The binder, a nanobody, covers a patch of strands and loops on the bacterial co-chaperonin GroES. Isoleucine, leucine and tyrosine side chains give this surface a greasy region, with glutamates and lysines close by.

The target sequence is: MKIRPLDDRVVVEPSEPEEKTAGGIVLPDTAREKPLHGKVIAAGPGKLLEKSGERGKMSVKVGDTVIYGKYSGTEVELEGEKYVILRESDILAIQE

The starting nanobody is: EVQLVESGGGLVQPGGSLRLSCAASGFTVYYSSVSWVRQAPGKGLEWIGRIYAFGVIEYNPSLKSLVTISRDNSKNTLYLQMNSLRAEDTATYYCAKLGRGSYGPAYNIGALAYWGQGTTVTVSS

Backbone model:
């Protein structure tokens, strides 16, 4: 199965695990506003610009390490592996 | 069950080249992150690089000029091409995968849960 992000979306592999109890319950993050890091593994062609009919240029590219909010985007599972789909606006920064 | 089997190691002369293979089973390499790691005799583990899902590759900056990671999705196999080998490249080379639901930056090998048996490369005259 292959996923192709649309418009200004990107697929990101998170770099930090969720913390869990022995029973598998996700612990509250004591720094709930702390952003997450991840690797962009796929990127869409850019948002369709209604006025021109062209695609807007993406600020992020495949291979970038990005910083995003903990509750941003939508989690997706691909063959047992967990990823997150973000819109460009969900990305706070590119880590250089 | 996740399994990784390295092969292609052996004796090679300084300045030589060698391609290692990592045959994967129990998961699809295209949708997974897999890392190459080596351990020289008497030394700690050294991260070489990681290939991410969909083909993004990240290298250890100190080894980037010496190695190339690739994969063949039809064979579910990863490769490590090594060139201009030196005596200090003598090591056991491993491919390894993150555990289910685990994540970590590429350089953090402590998050790797599934390891192959390793293949030994000896660079010597």
């Amino acid at each position: 199965m292959k996923i192709r992000p649309l418009d200004d979306r990107v697929v990101v592999e998170p770099s930090e695990p969720e913390e869990k109890t022995a029973g598998g319950i996700v612990l509250p993050d004591t720094a709930r506003e702390k952003p997450l890091h991840g690797k962009v593994i796929a990127a869409g062609p850019g948002k369709l610009l209604e006025k021109s009919g062209e695609r807007g240029k993406m600020s992020v590219k495949v291979g970038d390490t990005v910083i995003y909010g903990k509750y941003s985007g939508t989690e997706v599972e691909l063959e047992g592996e967990k990823y997150v789909i973000l819109r460009e606006s969900d990305i706070l920064a590119i880590q250089e | 069950e996740v399994q990784l089997v390295e092969s292609g190691g052996g004796l090679v002369q300084p300045g030589g080249s060698l391609r290692l293979s990592c045959a994967a089973s129990g998961f699809t390499v295209y949708y997974s992150s897999v890392s190459w790691v080596r351990q020289a005799p008497g030394k700690g583990l050294e991260w070489i690089g990681r290939i991410y899902a969909f083909g993004v590759i990240e290298y250890n900056p100190s080894l980037k000029s010496l190695v190339t990671i690739s994969r063949d999705n039809s064979k579910n196999t990863l490769y490590l091409q090594m060139n201009s080998l030196r005596a200090e490249d003598t090591a056991t080379y491993y491919c390894a995968k993150l555990g289910r639901g685990s994540y970590g930056p590429a350089y953090n090998i402590g998050a790797l849960a599934y390891w192959g048996q390793g293949t030994t490369v000896t660079v010597s005259s």

At the outset, the binder's CDR1 loop meets the target's N-terminus and the stretch from L78 to Y83. CDR2 lies over target E13, K39 and I41, while CDR3 reaches target E81 and P14 through P17. Nothing here is measured in a lab: both the structures and the outcomes are computed predictions. Each candidate is built on the best design so far, the incumbent, and its changes carry forward only if it ranks better.

## Candidate 1: Y52Q

Y52Q, in CDR2, is predicted to bind far worse than the starting design. The tyrosine rests against target E13, K39 and I41, and with glutamine the binder has no reliable placement. A broad ring probably covers the isoleucine and the carbon stems of the charged residues in a way that a flexible amide cannot.

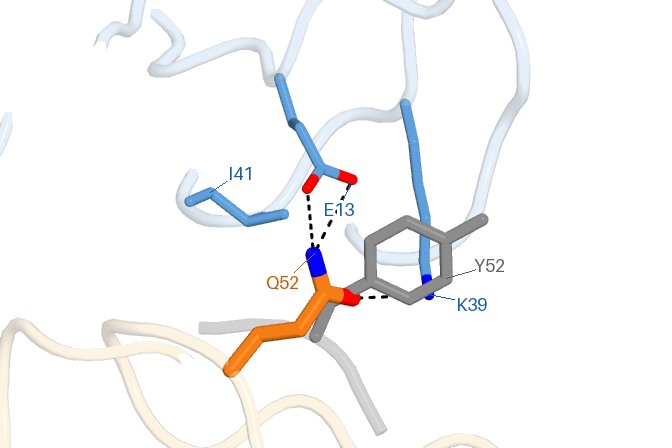
Y52Q beside target E13, K39 and I41, with the old side chain gray, the new one orange and target residues blue. These views use one predicted model apiece and draw its polar contacts as dashes; the text follows the consensus of the predictions, so the two can differ.

## Candidate 2: Y107D

With Y107D in CDR3, predicted binding is essentially unchanged. Neither side chain keeps a contact with the target, which may be why such a sharp shift in chemistry matters so little. The starting design stays.

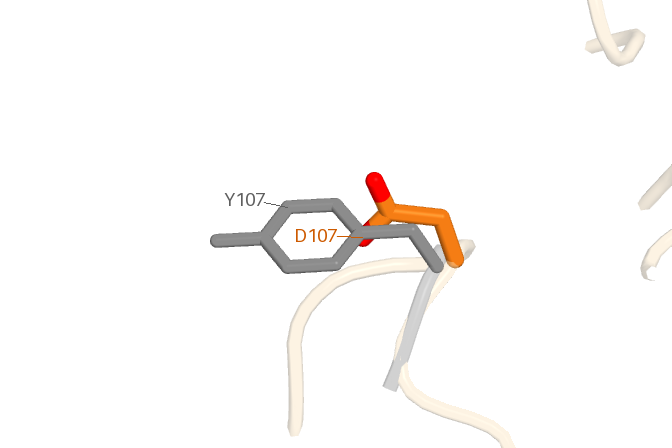
Y107D, with no target residue near enough to draw.

## Candidate 3: Y31D and F54G

Pairing Y31D in CDR1 with F54G in CDR2 makes predicted affinity far lower. Y31 lies against target M1, L78 and E79 and hydrogen-bonds to the backbone of M1 and K2, while F54 covers target I41 and A42. Without these rings, the modelled complex is uncertain. Lost nonpolar contact and a new acid near target E79 are both plausible causes, but the two changes cannot be judged separately.

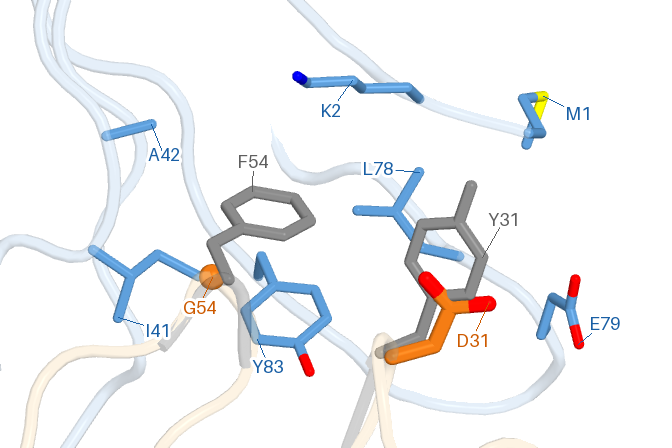
Y31D and F54G laid onto the earlier pose, among target M1, K2, I41, A42, L78, E79 and Y83.

## Candidate 4: Y103E

The CDR3 change Y103E ranks far worse. Tyrosine lies along target P14, S15, E16 and P17, whereas the glutamate variant finds no convincing position. Aromatic rings sit well on prolines, and glutamate likely gives up that fit while bringing negative charge toward target E16.

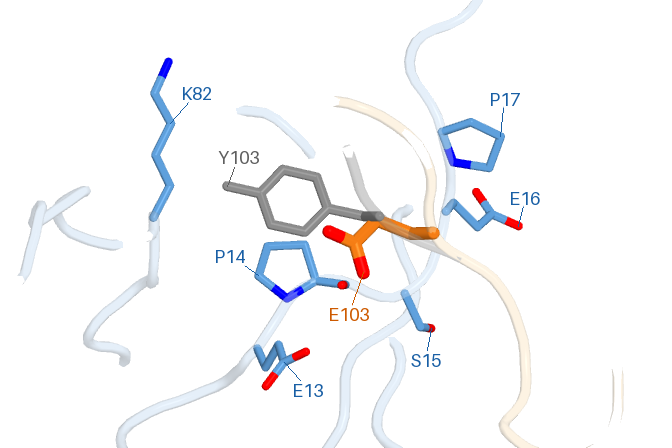
Y103E with target E13, P14 through P17, and K82.

## Candidate 5: Y52H

Predicted binding is much weaker with Y52H. No trustworthy arrangement replaces the tyrosine's contacts with target E13, K39 and I41. Histidine keeps a ring, but a smaller, more polar one. Together with the glutamine result, this suggests that the site favors tyrosine's larger nonpolar face.

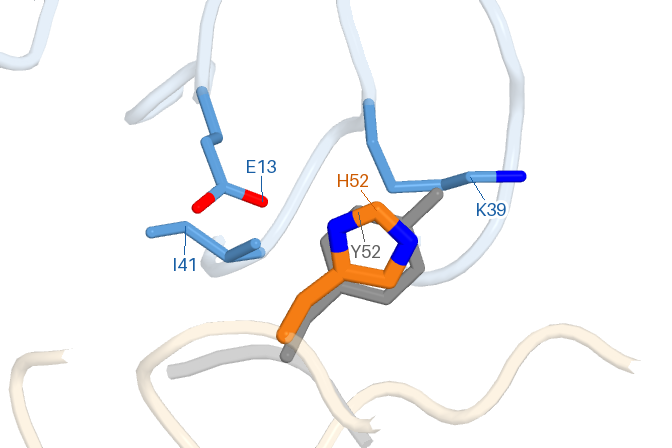
Y52H next to target E13, K39 and I41.

## Candidate 6: R100F

R100F, in CDR3, is predicted to bind better and becomes the incumbent. Arginine only grazes target G80, while phenylalanine settles against both G80 and E81. The backbone of binder G101 gains a hydrogen bond to target E81, although binder Y31 loses its bond to the target's K2 backbone. Glycine leaves the target's main chain exposed, and a flat ring lying there may steady the neighboring stretch of CDR3.

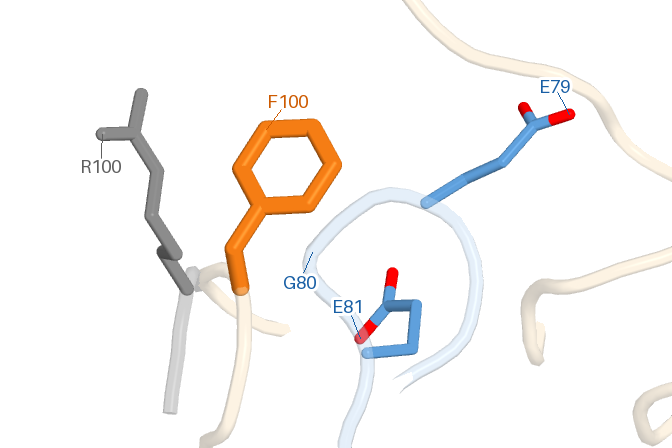
R100F beside target E79, G80 and E81.

## Candidate 7: G110F

Adding G110F in CDR3 leaves predicted affinity about level with the incumbent's. Like the glycine, the phenylalanine makes no lasting contact with the target. An extra ring seems to offer little without a surface to rest on, and it is not kept.

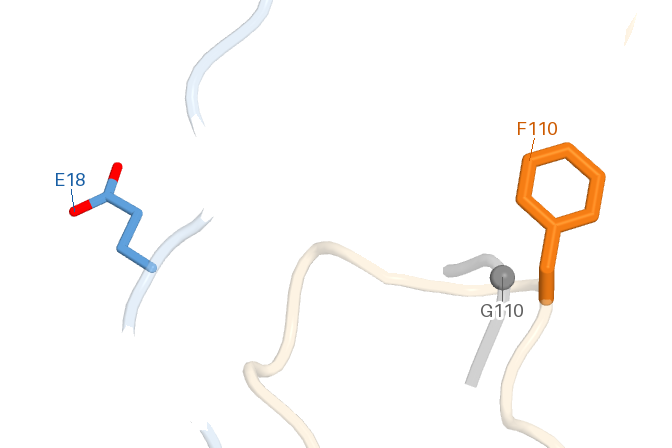
G110F with target E18.

## Candidate 8: S32W and F54V

Together, S32W in CDR1 and F54V in CDR2 greatly reduce predicted binding. In the incumbent, S32 hydrogen-bonds to target E81, and F54 touches target I41, A42 and L78. The variant cannot be placed with confidence. Tryptophan may crowd the serine's site and valine may fall short of the greasy patch, so either or both could be responsible.

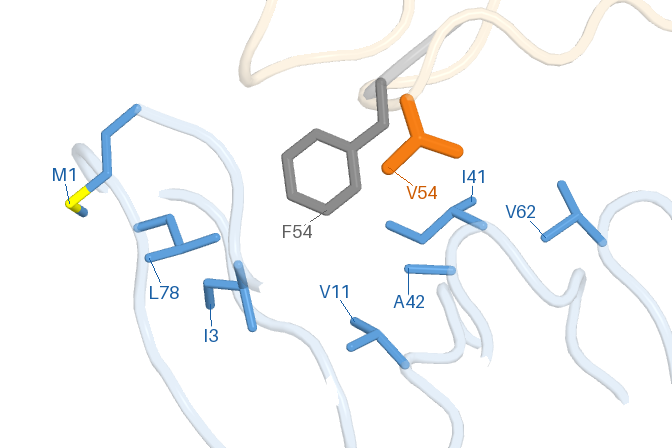
F54V laid onto the earlier pose, with target residues including I41, A42 and L78.

## Candidate 9: V56G

V56G, in CDR2, ranks far below the incumbent. Valine sits against target K39 and I41, and without it the binder's position becomes doubtful. Glycine removes that small nonpolar contact and may also loosen the loop carrying binder Y52 and F54.

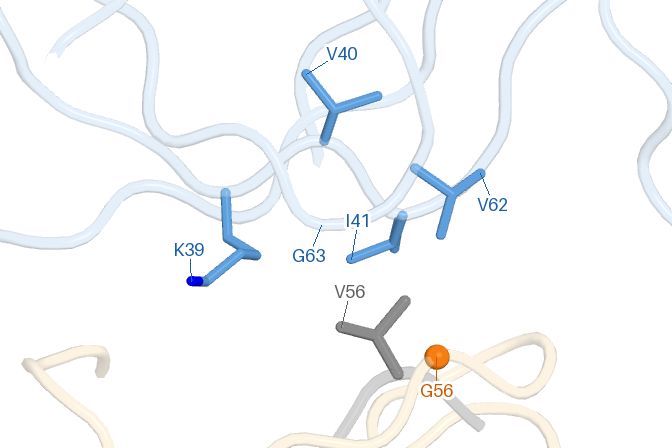
V56G near target K39, V40, I41, V62 and G63.

## Candidate 10: S32Y

On its own, S32Y is predicted to bind far worse. The serine that hydrogen-bonds to target E81 is gone, and no dependable complex emerges. Tyrosine also has a hydroxyl, but holds it much farther out on a bulky ring. A shortage of room would fit both this result and the earlier tryptophan candidate.

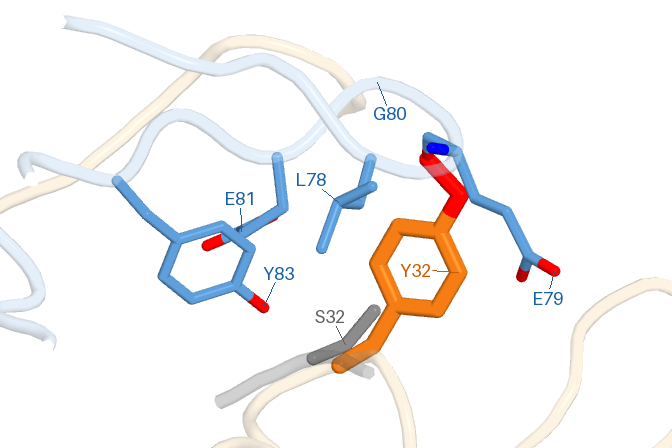
S32Y with target L78 through E81, and Y83.

## Candidate 11: R50G and G104T

Combining R50G in CDR2 with G104T in CDR3 gives much lower predicted affinity. R50 forms a salt bridge with target E13, while G104 only brushes target P14, S15 and E16. The variant has no well-defined fit. Losing the charge pair is a natural suspect, but the branched threonine could also disturb CDR3.

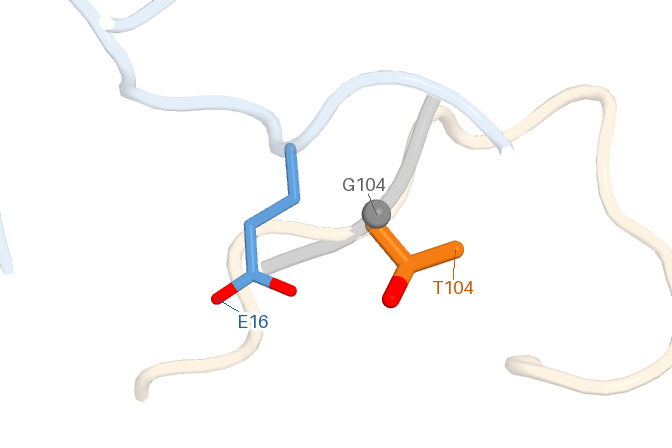
G104T beside target E16.

## Candidate 12: G101Y

Predicted binding is weaker with G101Y in CDR3. The glycine's backbone hydrogen-bonds to target E81 and to the backbone of G80. Tyrosine instead bonds to target E77 and leans on E77, G80 and K82, while binder F100 loses its contact with G80. The new contacts apparently do not repay the loss of a close backbone fit.

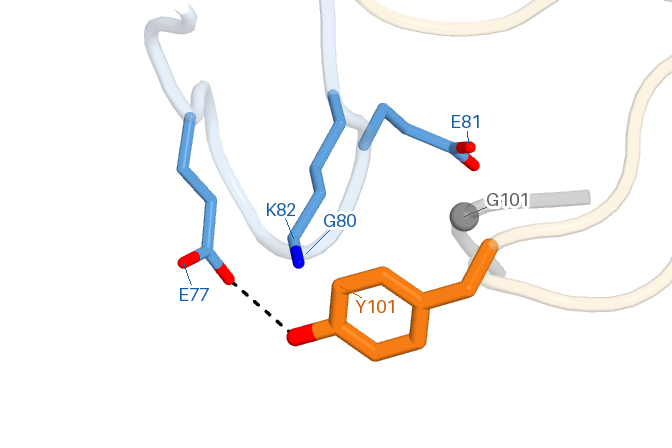
G101Y among target E77, G80, E81 and K82.

## Candidate 13: G104S

G104S improves predicted binding and joins R100F in the incumbent. Where glycine only skims target P14, S15 and E16, serine makes a backbone-to-backbone hydrogen bond with S15, a bond also seen in the starting design. Since the bond does not use the side chain, serine may help by making the loop less flexible.

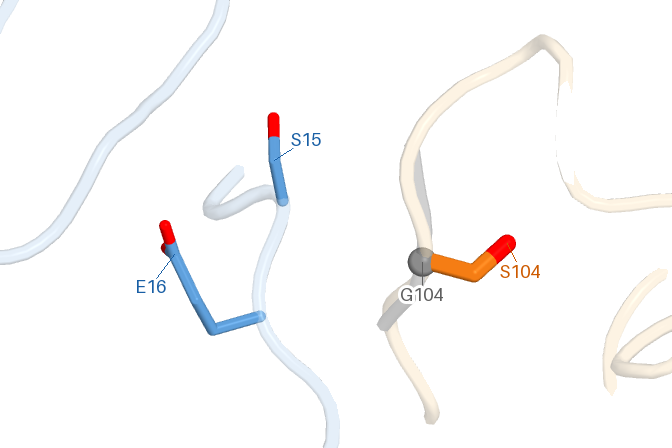
G104S next to target S15 and E16.

## Candidate 14: S102G and Y103R

The CDR3 pair S102G and Y103R ranks about the same and is not carried forward. Position 102 has no persistent target contact either way. In the incumbent, Y103 rests on target P14 and K82 and hydrogen-bonds to the K82 backbone. Arginine lies along target P14 and E16 and forms a salt bridge with E75, while binder F54 gains contact with target K2. This looks like an even trade, and it suggests that these acidic surroundings accept a positive charge more readily than the earlier glutamate.

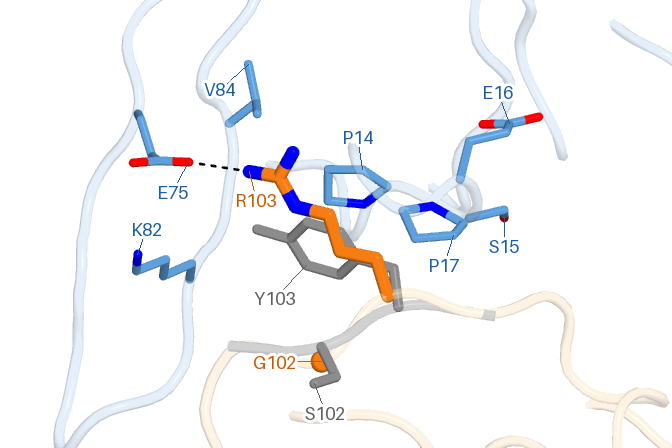
Y103R and S102G with target residues including P14, E16, E75 and K82.

## Candidate 15: F54R

F54R lowers predicted affinity sharply. Phenylalanine covers target I41, A42 and L78, and the arginine variant has no credible docking arrangement. These nonpolar residues probably offer a charged group little in return for shedding water. This change isolates position 54, and it agrees with the paired candidates that put glycine or valine there.

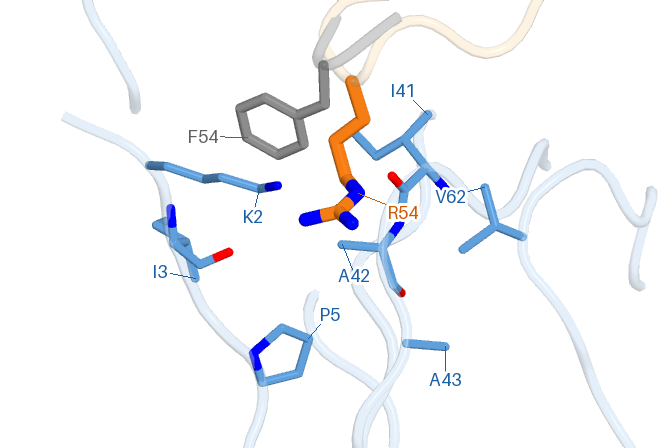
F54R laid onto the earlier pose, with target residues including K2, I3, I41 and A42.

## Candidate 16: F100R

F100R restores the original arginine and is predicted to bind worse. Arginine touches target G80 and hydrogen-bonds to its backbone, but lacks the ring's contact with E81. Binder G101 also loses its backbone bonds to both residues, which supports the idea that phenylalanine helps seat its neighbor. F100 stays.

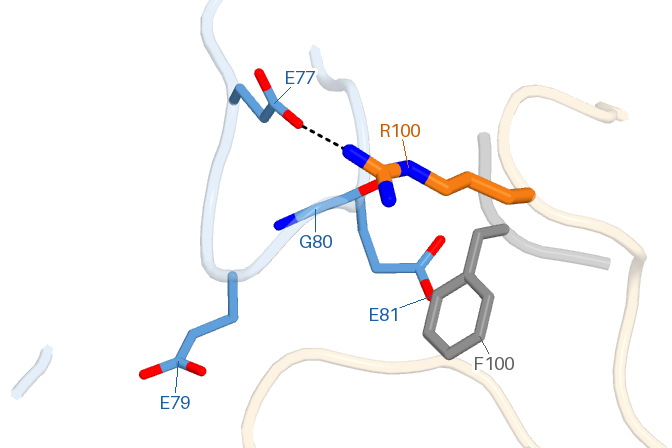
F100R beside target E77, E79, G80 and E81.

## Candidate 17: R50K and G99E

With R50K in CDR2 and G99E in CDR3, predicted affinity is higher, and both changes are kept. Lysine preserves the salt bridge to target E13, and glutamate, like the glycine before it, makes only glancing contact with target E81. Binder S32 now also presses against E81. These small differences do not clearly explain the gain, and neither change can take the credit alone.

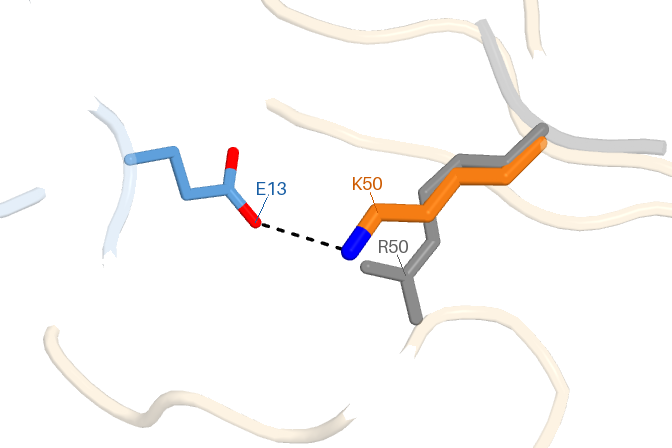
R50K with target E13.

## What the predictions favor

The best design overall carries R50K, G99E, R100F and G104S. It ranks far better than the start, and its interface is predicted with confidence.

Its sequence is: EVQLVESGGGLVQPGGSLRLSCAASGFTVYYSSVSWVRQAPGKGLEWIGKIYAFGVIEYNPSLKSLVTISRDNSKNTLYLQMNSLRAEDTATYYCAKLEFGSYSPAYNIGALAYWGQGTTVTVSS

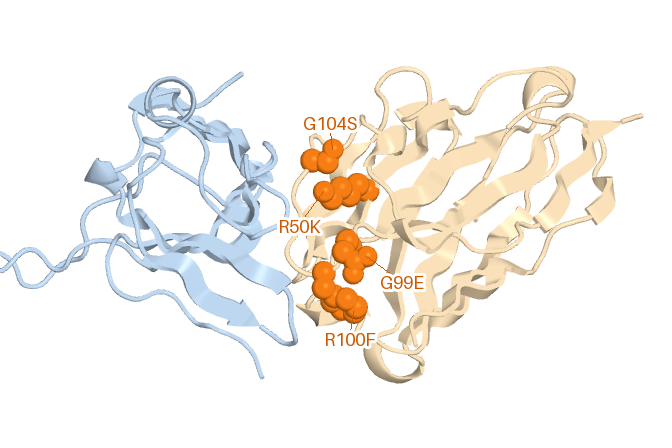
The whole final complex, with the target pale blue, the binder pale orange and side chains that differ from the start as orange spheres.

The predictions favor nonpolar cover around target I41, supplied by large aromatic rings at binder positions 52 and 54 and valine at 56. Binder Y31 extends that cover to target M1 and L78, though it is never changed alone. The target's glutamates take polar partners: a positive side chain at binder 50 for E13, and a small hydrogen-bond donor at binder 32 for E81. Salt bridges from binder K97 to target E81 and binder E58 to target K39 persist but are untested.

In CDR3, the favored combination is phenylalanine at 100 and glycine at 101 against target G80 and E81, with serine at 104 beside target S15. Position 103 suits tyrosine and tolerates arginine, at least alongside S102G. The changes tried at 107 and 110 make little difference.

To preserve predicted binding, avoid smaller or more polar replacements at binder 52, 54 and 56, bulky rings at 32 or 101, an acid at 103 and, probably, the loss of positive charge at 50.